Side-chain edits in a minibinder against a Massilia GAF domain-containing protein

A surface that mixes aromatic, polar and charged groups poses a chemical problem: a binder must cover the nonpolar parts without stripping water from polar groups that then find no partner. The site considered here, on a GAF domain-containing protein from Massilia, spread such a mixture over helices, strands and loops. All structures and binding effects described here were computed, and none was measured.

Target sequence: MSLSEIIATDQLQSRPRTRTGNPDIGAMPRPVPQEGVTLREALRARCEEALLRSSAQSAGISIFDTDDLDQLTWVATAGVLAPYEGRRFPRSDSPCGLCFSYRSTQLFQRPHQYFRWMAENRVVIEEALVAPLIGQFGAFYGTIWVMSHDDPGIHFDLDDADTLADLSRGLASIIRLNNNAPDQDKRVR

Starting 67-residue minibinder: MEKLSEEELFELIKEHLLKDPKLQRRFIVQGGDNIEDFREFIGEENIEKFMEIAEPLIDFFIDEFLR

This is the structural model for those sequences.
């Protein structure tokens, strides 16, 4: 399977927009790390909101290792992939790595047929929509994503891309503050 | 440090980061946290100009990392 066979990003512009998410979720809490709320809890809440605002079967946030950009971690996951929270894998063997290379939201069809880590861990993905987490001056610290698994009727569109962009707001600040504060490191579990 | 043109400052910082791969990688990922680390190196006179060129600098180092 070649890379060009799994990249479907150009299809986003032509796909009909379906309003499959709950339009009245503006009341959903977006907790930030503070007394009583860990970083992981704050990130999971964003992933749960992604599930409610789309037809996705899983959602997650990937963060690149600061000291080793060849590795990334699924620091929060929700839905079908919740058991994989905390897993680390090669940036270059992932849809997140391509999002990094293109610095833009990417759509993939059956990425597990190309990326070996996903195949070896039996992660079957029909579609993945992967958006960049962009910090100050365009620094690229990770990705936020939604996926479908064994449902060929799920097709992500630009409304889903808009949802990921909205959910990405403020994440860089939250993650940076938690990583740089010694007392706040105790909140990441 | 004397006030530098954008081109002079870009090259100065590029040369600095090429010599320090750990700082380079942190710049790619964290961007904003690194500006204060650069203040002593480039001087107060060049901080505003650095903020104007930081995005193309990050773009350059992402491309270098991916080669």
């Amino acid at each position: 399977m070649s890379l060009s066979e799994i990249i479907a990003t150009d299809q986003l512009q032509s796909r009909p927009r379906t309003r499959t998410g709950n339009p009245d979720i503006g009341a959903m809490p977006r907790p930030v790390p503070q007394e009583g709320v860990t970083l992981r809890e704050a990130l999971r809440a964003r992933c749960e909101e992604a599930l409610l605002r789309s037809s996705a079967q899983s959602a997650g946030i990937s963060i690149f290792d600061t000291d080793d950009l060849d590795q990334l971690t699924w620091v929060a996951t929700a839905g079908v992939l919740a058991p994989y929270e905390g897993r680390r894998f090669p940036r270059s063997d992932s849809p997140c790595g391509l999002c990094f290379s293109y610095r833009s939201t990417q759509l993939f069809q059956r990425p597990h047929q190309y990326f070996r880590w996903m195949a070896e861990n039996r992660v079957v993905i029909e579609e993945a929509l992967v958006a960049p987490l962009i910090g100050q001056f365009g620094a690229f610290y990770g990705t936020i994503w939604v996926m479908s698994h064994d449902d060929p009727g799920i097709h992500f569109d630009l409304d889903d891309a808009d949802t990921l962009a909205d959910l990405s707001r403020g994440l860089a600040s939250i993650i940076r503050l938690n990583n740089n504060a010694p007392d706040q490191d105790k909140r990441v579990r | 440090m004397e006030k530098l043109s954008e081109e002079e400052l870009f090259e100065l910082i590029k040369e600095h980061l090429l010599k320090d791969p750990k700082l380079q990688r942190r710049f790619i990922v964290q961007g904003g946290d690194n500006i204060e680390d650069f203040r002593e190196f480039i001087g107060e006179e060049n901080i505003e100009k650095f903020m104007e060129i930081a995005e193309p600098l990050i773009d350059f180092f992402i491309d270098e990392f991916l080669r």

Each step was applied to the incumbent, the best design up to that point. All edits refer to binder residues.

In step 1, with Q30N/I58P/F65T in place, the binder was predicted to underperform the starting design, which remained the incumbent. Neither could be placed reliably on the target, so contacts offered no explanation. Q30 lay in helix 2 and the other positions in helix 4, which proline may have distorted.

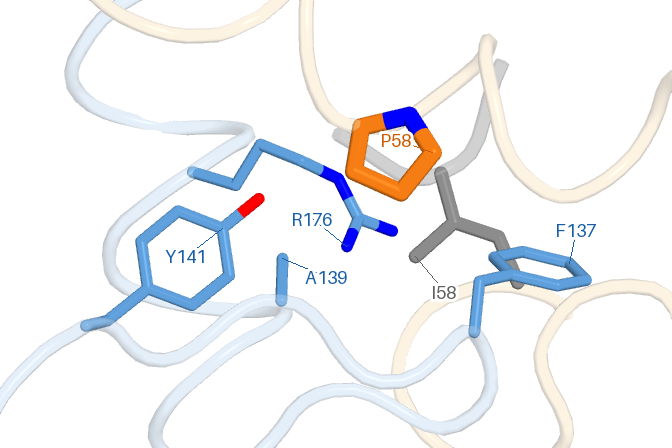
I58P, with the old binder superposed on the new pose, showing the old side chain in gray, the new in orange, and target F137, A139, Y141 and R176 in blue. Dashes in these pictures mark polar contacts in a single prediction; some don't hold up in repeat predictions, and the text doesn't count them.

In step 2, Q30L left the binder about as potent as the incumbent in predicted binding and was not kept. The variant could be placed on the target, but its leucine only grazed target T66 and A139, probably burying little nonpolar surface.

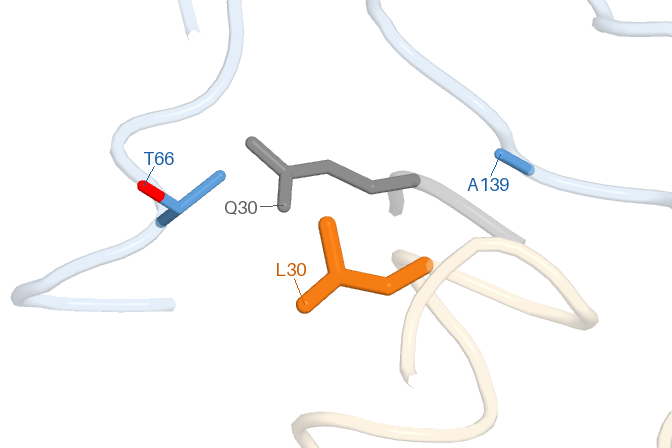
Q30L with target T66 and A139.

In step 3, V29N/D59E/I62R was harmful to predicted binding and was discarded. It exchanged hydrophobic residues in helices 2 and 4 for polar or charged ones and lengthened an acidic side chain. With no dependable pose before or after, the cause remained unclear.

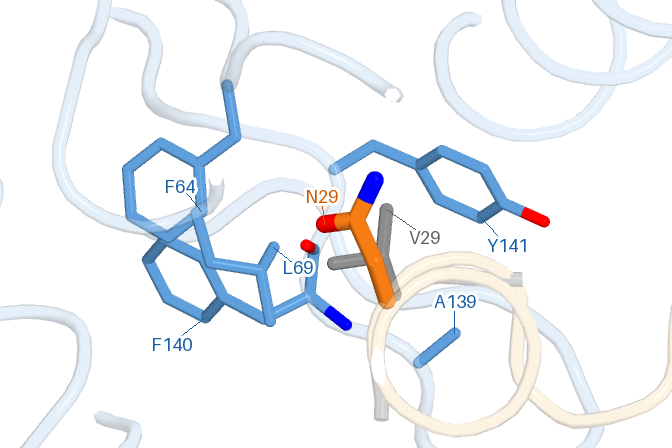
V29N with target F64, L69, A139, F140 and Y141.

In step 4, with L12F/E15S in place, the binder was predicted to outbind the incumbent and replaced it. Neither new residue, both in helix 1, touched the target consistently. An indirect effect on the binder's own packing or charge was plausible, but direct contacts did not explain the gain.

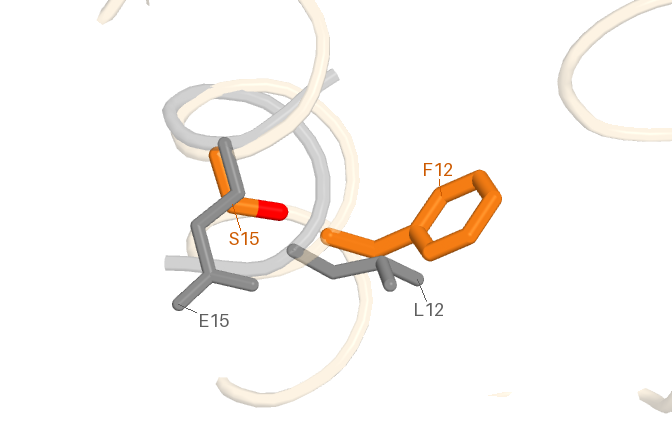
L12F/E15S, with no target residue near enough to draw.

In step 5, E55S/L66S made the binder more potent in predicted binding and was carried forward. Both edits lay in helix 4. E55 had rested against target F137, whereas S55 formed a backbone-to-backbone hydrogen bond with it. L66 had packed against target F100 and S101; S66 kept only the S101 contact but added a hydrogen bond there, as suits a small hydroxyl side chain. Elsewhere, binder V29 met target T66 and binder I58 left target F137. The new hydrogen bonds may have helped, though neither edit was tested alone.

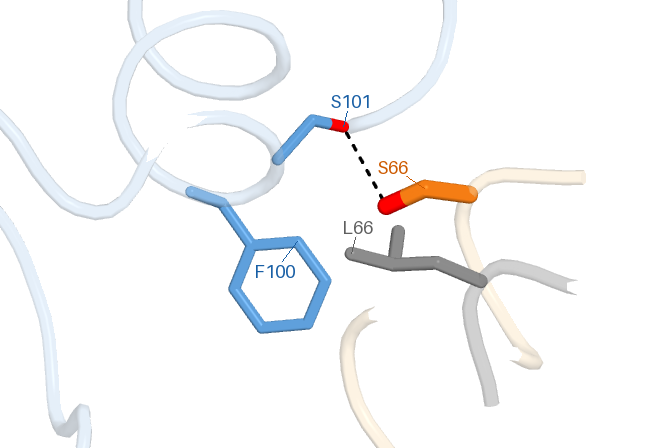
L66S with target F100 and S101.

In step 6, R26Q was very harmful to predicted binding and was rejected. R26, in helix 2, had only brushed target T66 and D67, yet the variant had no reliable pose. So light a contact hardly explained the loss, although the arginine may have supplied longer-range attraction to this acidic target loop.

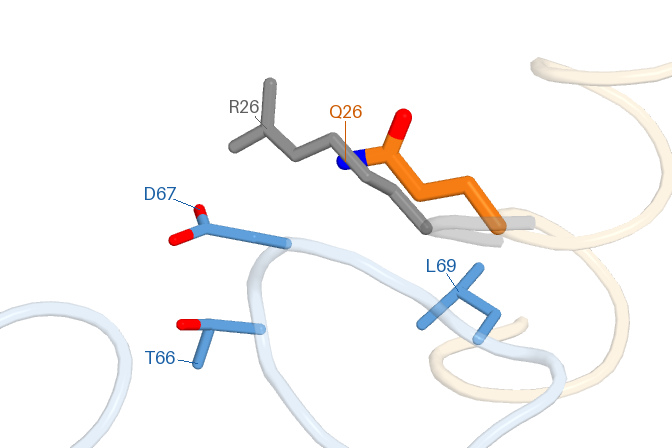
R26Q with target T66, D67 and L69.

In step 7, with G31I in place, the binder was predicted to fall far short of the incumbent, which stood. The loop glycine had lightly touched target A139, and the variant could not be positioned with confidence. A β-branched side chain may have crowded the target or disfavored a backbone conformation open to glycine.

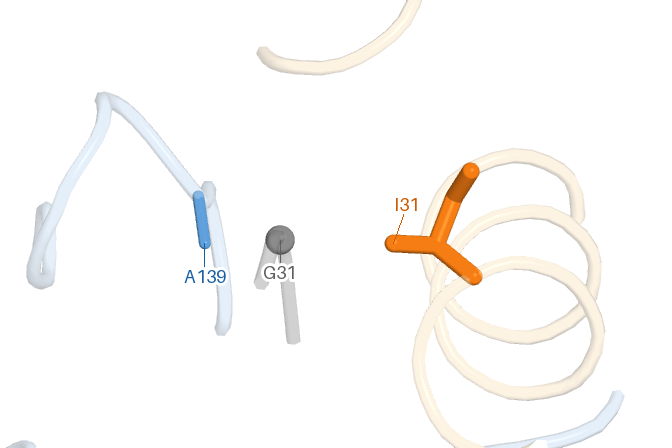
G31I, superposed on the earlier design's pose, with target A139.

In step 8, Q30F/M51I rendered the binder far less potent in predicted binding and was dropped. Q30 had skimmed target T66, A139 and N179, while M51, in helix 4, had packed against target F137. No trustworthy pose remained. Either aromatic bulk at position 30 or branching at position 51 could have been responsible.

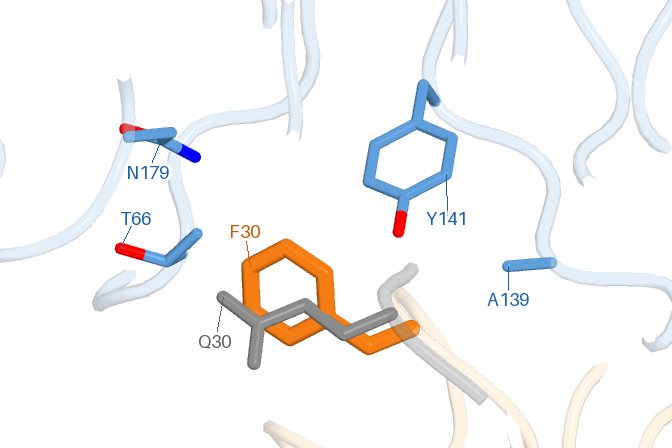
Q30F with target T66, A139, Y141 and N179.

In step 9, D63W/F65H was strongly detrimental to modelled binding and was not retained. In helix 4, D63 had formed a salt bridge with target R103 and F65 had lain against target L69. The variant lacked a credible pose. Tryptophan cannot replace a negative charge, and histidine is a more polar partner for leucine, so either edit may have contributed.

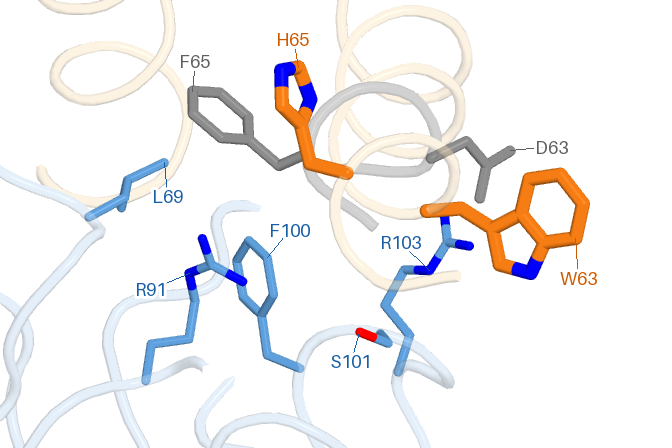
D63W/F65H, superposed on the earlier design's pose, with target L69, R91, F100, S101 and R103.

In step 10, with R25E/F65V in place, the binder was predicted to underperform the incumbent by a wide margin and was set aside. R25, in helix 2, and F65 had both packed against target L69; afterwards the binding mode was uncertain. Glutamate may have been repelled by the target's acidic loop, and valine may have been too short to replace the ring.

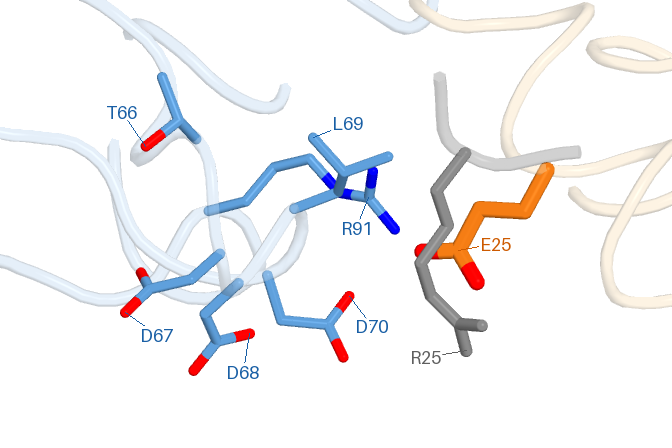
R25E with target T66, D67, D68, L69, D70 and R91.

In step 11, M51Q rendered the binder far more potent in predicted binding, giving a new incumbent. Glutamine packed against target F137, as methionine had. Binder G32 gained a backbone-to-backbone hydrogen bond with that residue, and binder I62 met target F140. The contact of binder V29 with target T66 was lost, as were backbone hydrogen bonds linking binder S55 and D59 to target F137 and R103, respectively. An unbranched side chain with a polar tip may have let the interface settle more favorably around target F137.

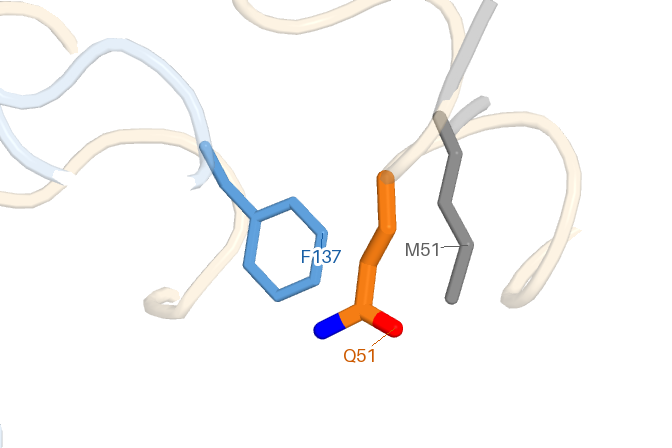
M51Q with target F137.

In step 12, G32L/K49V/D59S was beneficial for predicted binding and was adopted. In the loop, L32 traded glycine's backbone hydrogen bond with target F137 for packing against it, a natural pairing of nonpolar groups. Neighboring D33 gained hydrogen bonds to target Y141 and N179 and also packed against the tyrosine. In helix 4, position 49 made no lasting target contact before or after, S59 touched target R103 without the former salt bridge, and F65 lost contact with target F100. The loop's gains may have outweighed these losses, but no single edit could be credited.

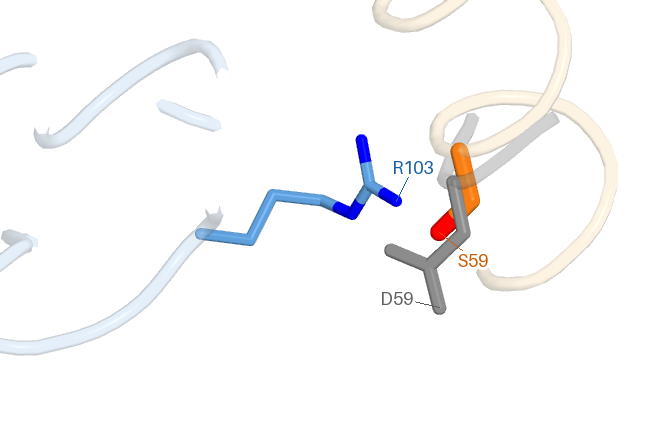
D59S with target R103.

In step 13, with I47V/F65A in place, the binder was predicted to bind far more weakly than the incumbent and was discarded. Position 47, in helix 4, had no persistent target contact in either form. A65 lay against target F100 rather than L69. Binder S55 gained packing with target F137, but binder S59 and I62 lost theirs with target R103 and F140, respectively, suggesting that helix 4 had shifted.

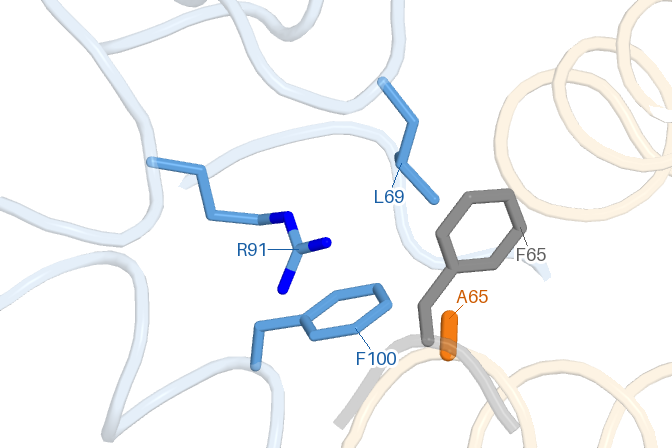
F65A with target L69, R91 and F100.

In step 14, F65A alone made the binder far less potent in predicted binding and was rejected. Without the ring that had covered target L69, no reliable pose emerged. This edit was therefore sufficient for a large loss, probably because a methyl group could not supply the same hydrophobic contact.

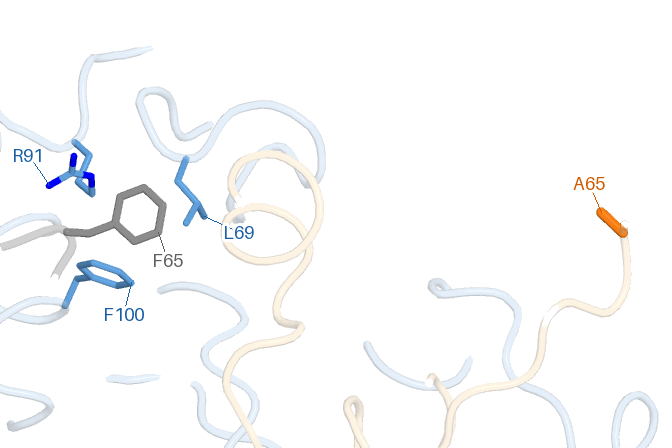
F65A, superposed on the earlier design's pose, with target L69, R91 and F100.

In step 15, F50L was essentially inconsequential for predicted binding, and the incumbent stood. Neither residue at this helix 4 position engaged the target consistently, and leucine presumably served the fold about as well.

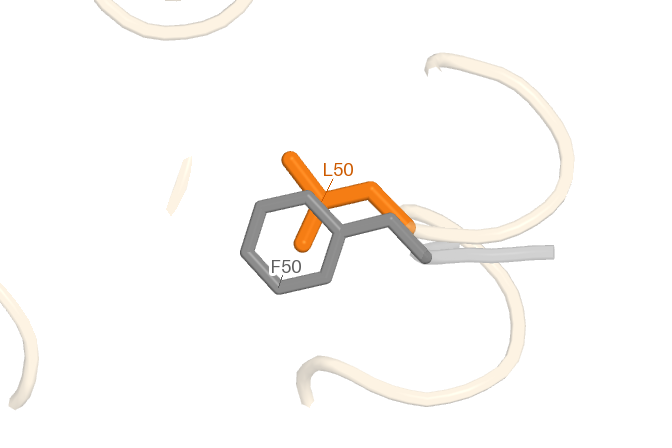
F50L, with no target residue near enough to draw.

In step 16, with I53V/F65A in place, the binder was predicted to underperform the incumbent severely and was not kept. I53, in helix 4, had no regular target partner, whereas F65 had packed against target L69. The variant could not be placed reliably, as with F65A alone, so the effect of I53V remained unknown.

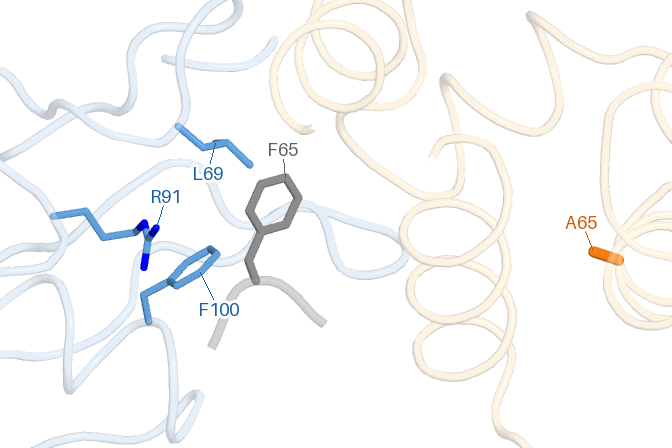
F65A, overlaid on the earlier design's pose, with target L69, R91 and F100.

In step 17, D20N/I47V left the binder about equally potent in predicted binding and was not adopted. Neither loop position 20 nor position 47 held a stable target contact before or after. This apparent tolerance of I47V supported F65A as the main cause of the loss in step 13.

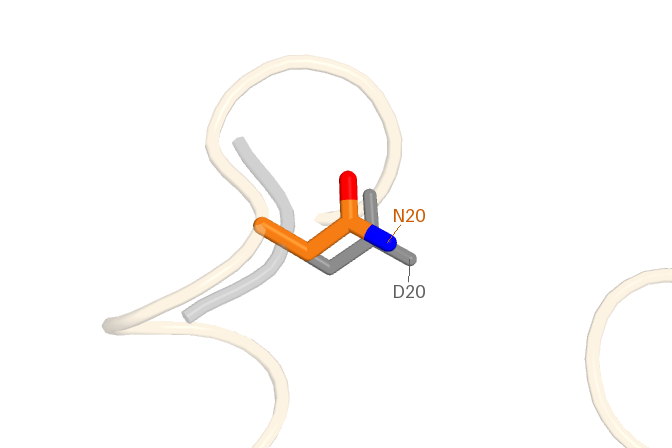
D20N, with no target residue near enough to draw.

The best design overall came from step 12 and carried L12F/E15S/G32L/K49V/M51Q/E55S/D59S/L66S. It was predicted to bind far better than the start, with a confidently modelled interface. Its final model showed some contacts that had lapsed along the way, including the backbone hydrogen bond between binder S55 and target F137.

Final sequence: MEKLSEEELFEFIKSHLLKDPKLQRRFIVQGLDNIEDFREFIGEENIEVFQEIASPLISFFIDEFSR

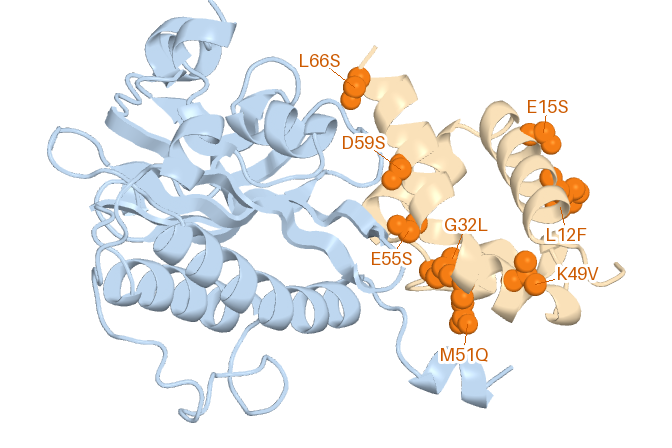
The whole final complex, with the target in pale blue, the binder in pale orange and side chains that differ from the start as orange spheres.

Taken together, the predictions favored a binder that covered the target's hydrophobic residues and paired the polar groups around them. Target L69 was met by binder R25, I28 and F65, with the clearest evidence supporting a large nonpolar ring at position 65. Hydrophobic binder residues also covered target F100 and F140 (through I62) and target F64 and T66 (through V29), while the backbone of binder I28 hydrogen-bonded to that of target F140. Around target F137, the predictions favored glutamine at binder position 51 and, within combined edits, leucine at 32 and serine at 55. The polar pairings joined binder D33 to target Y141 and N179, binder D63 to target R103, and binder S66 to target S101, although none was tested in isolation. In the binder, the predictions disfavored shrinking F65, replacing R26 with neutral glutamine and putting a bulky branched residue at G31. Less certainly, because the edits came in groups, they also argued against reversing the charge of R25, removing that of D63 and placing proline in helix 4.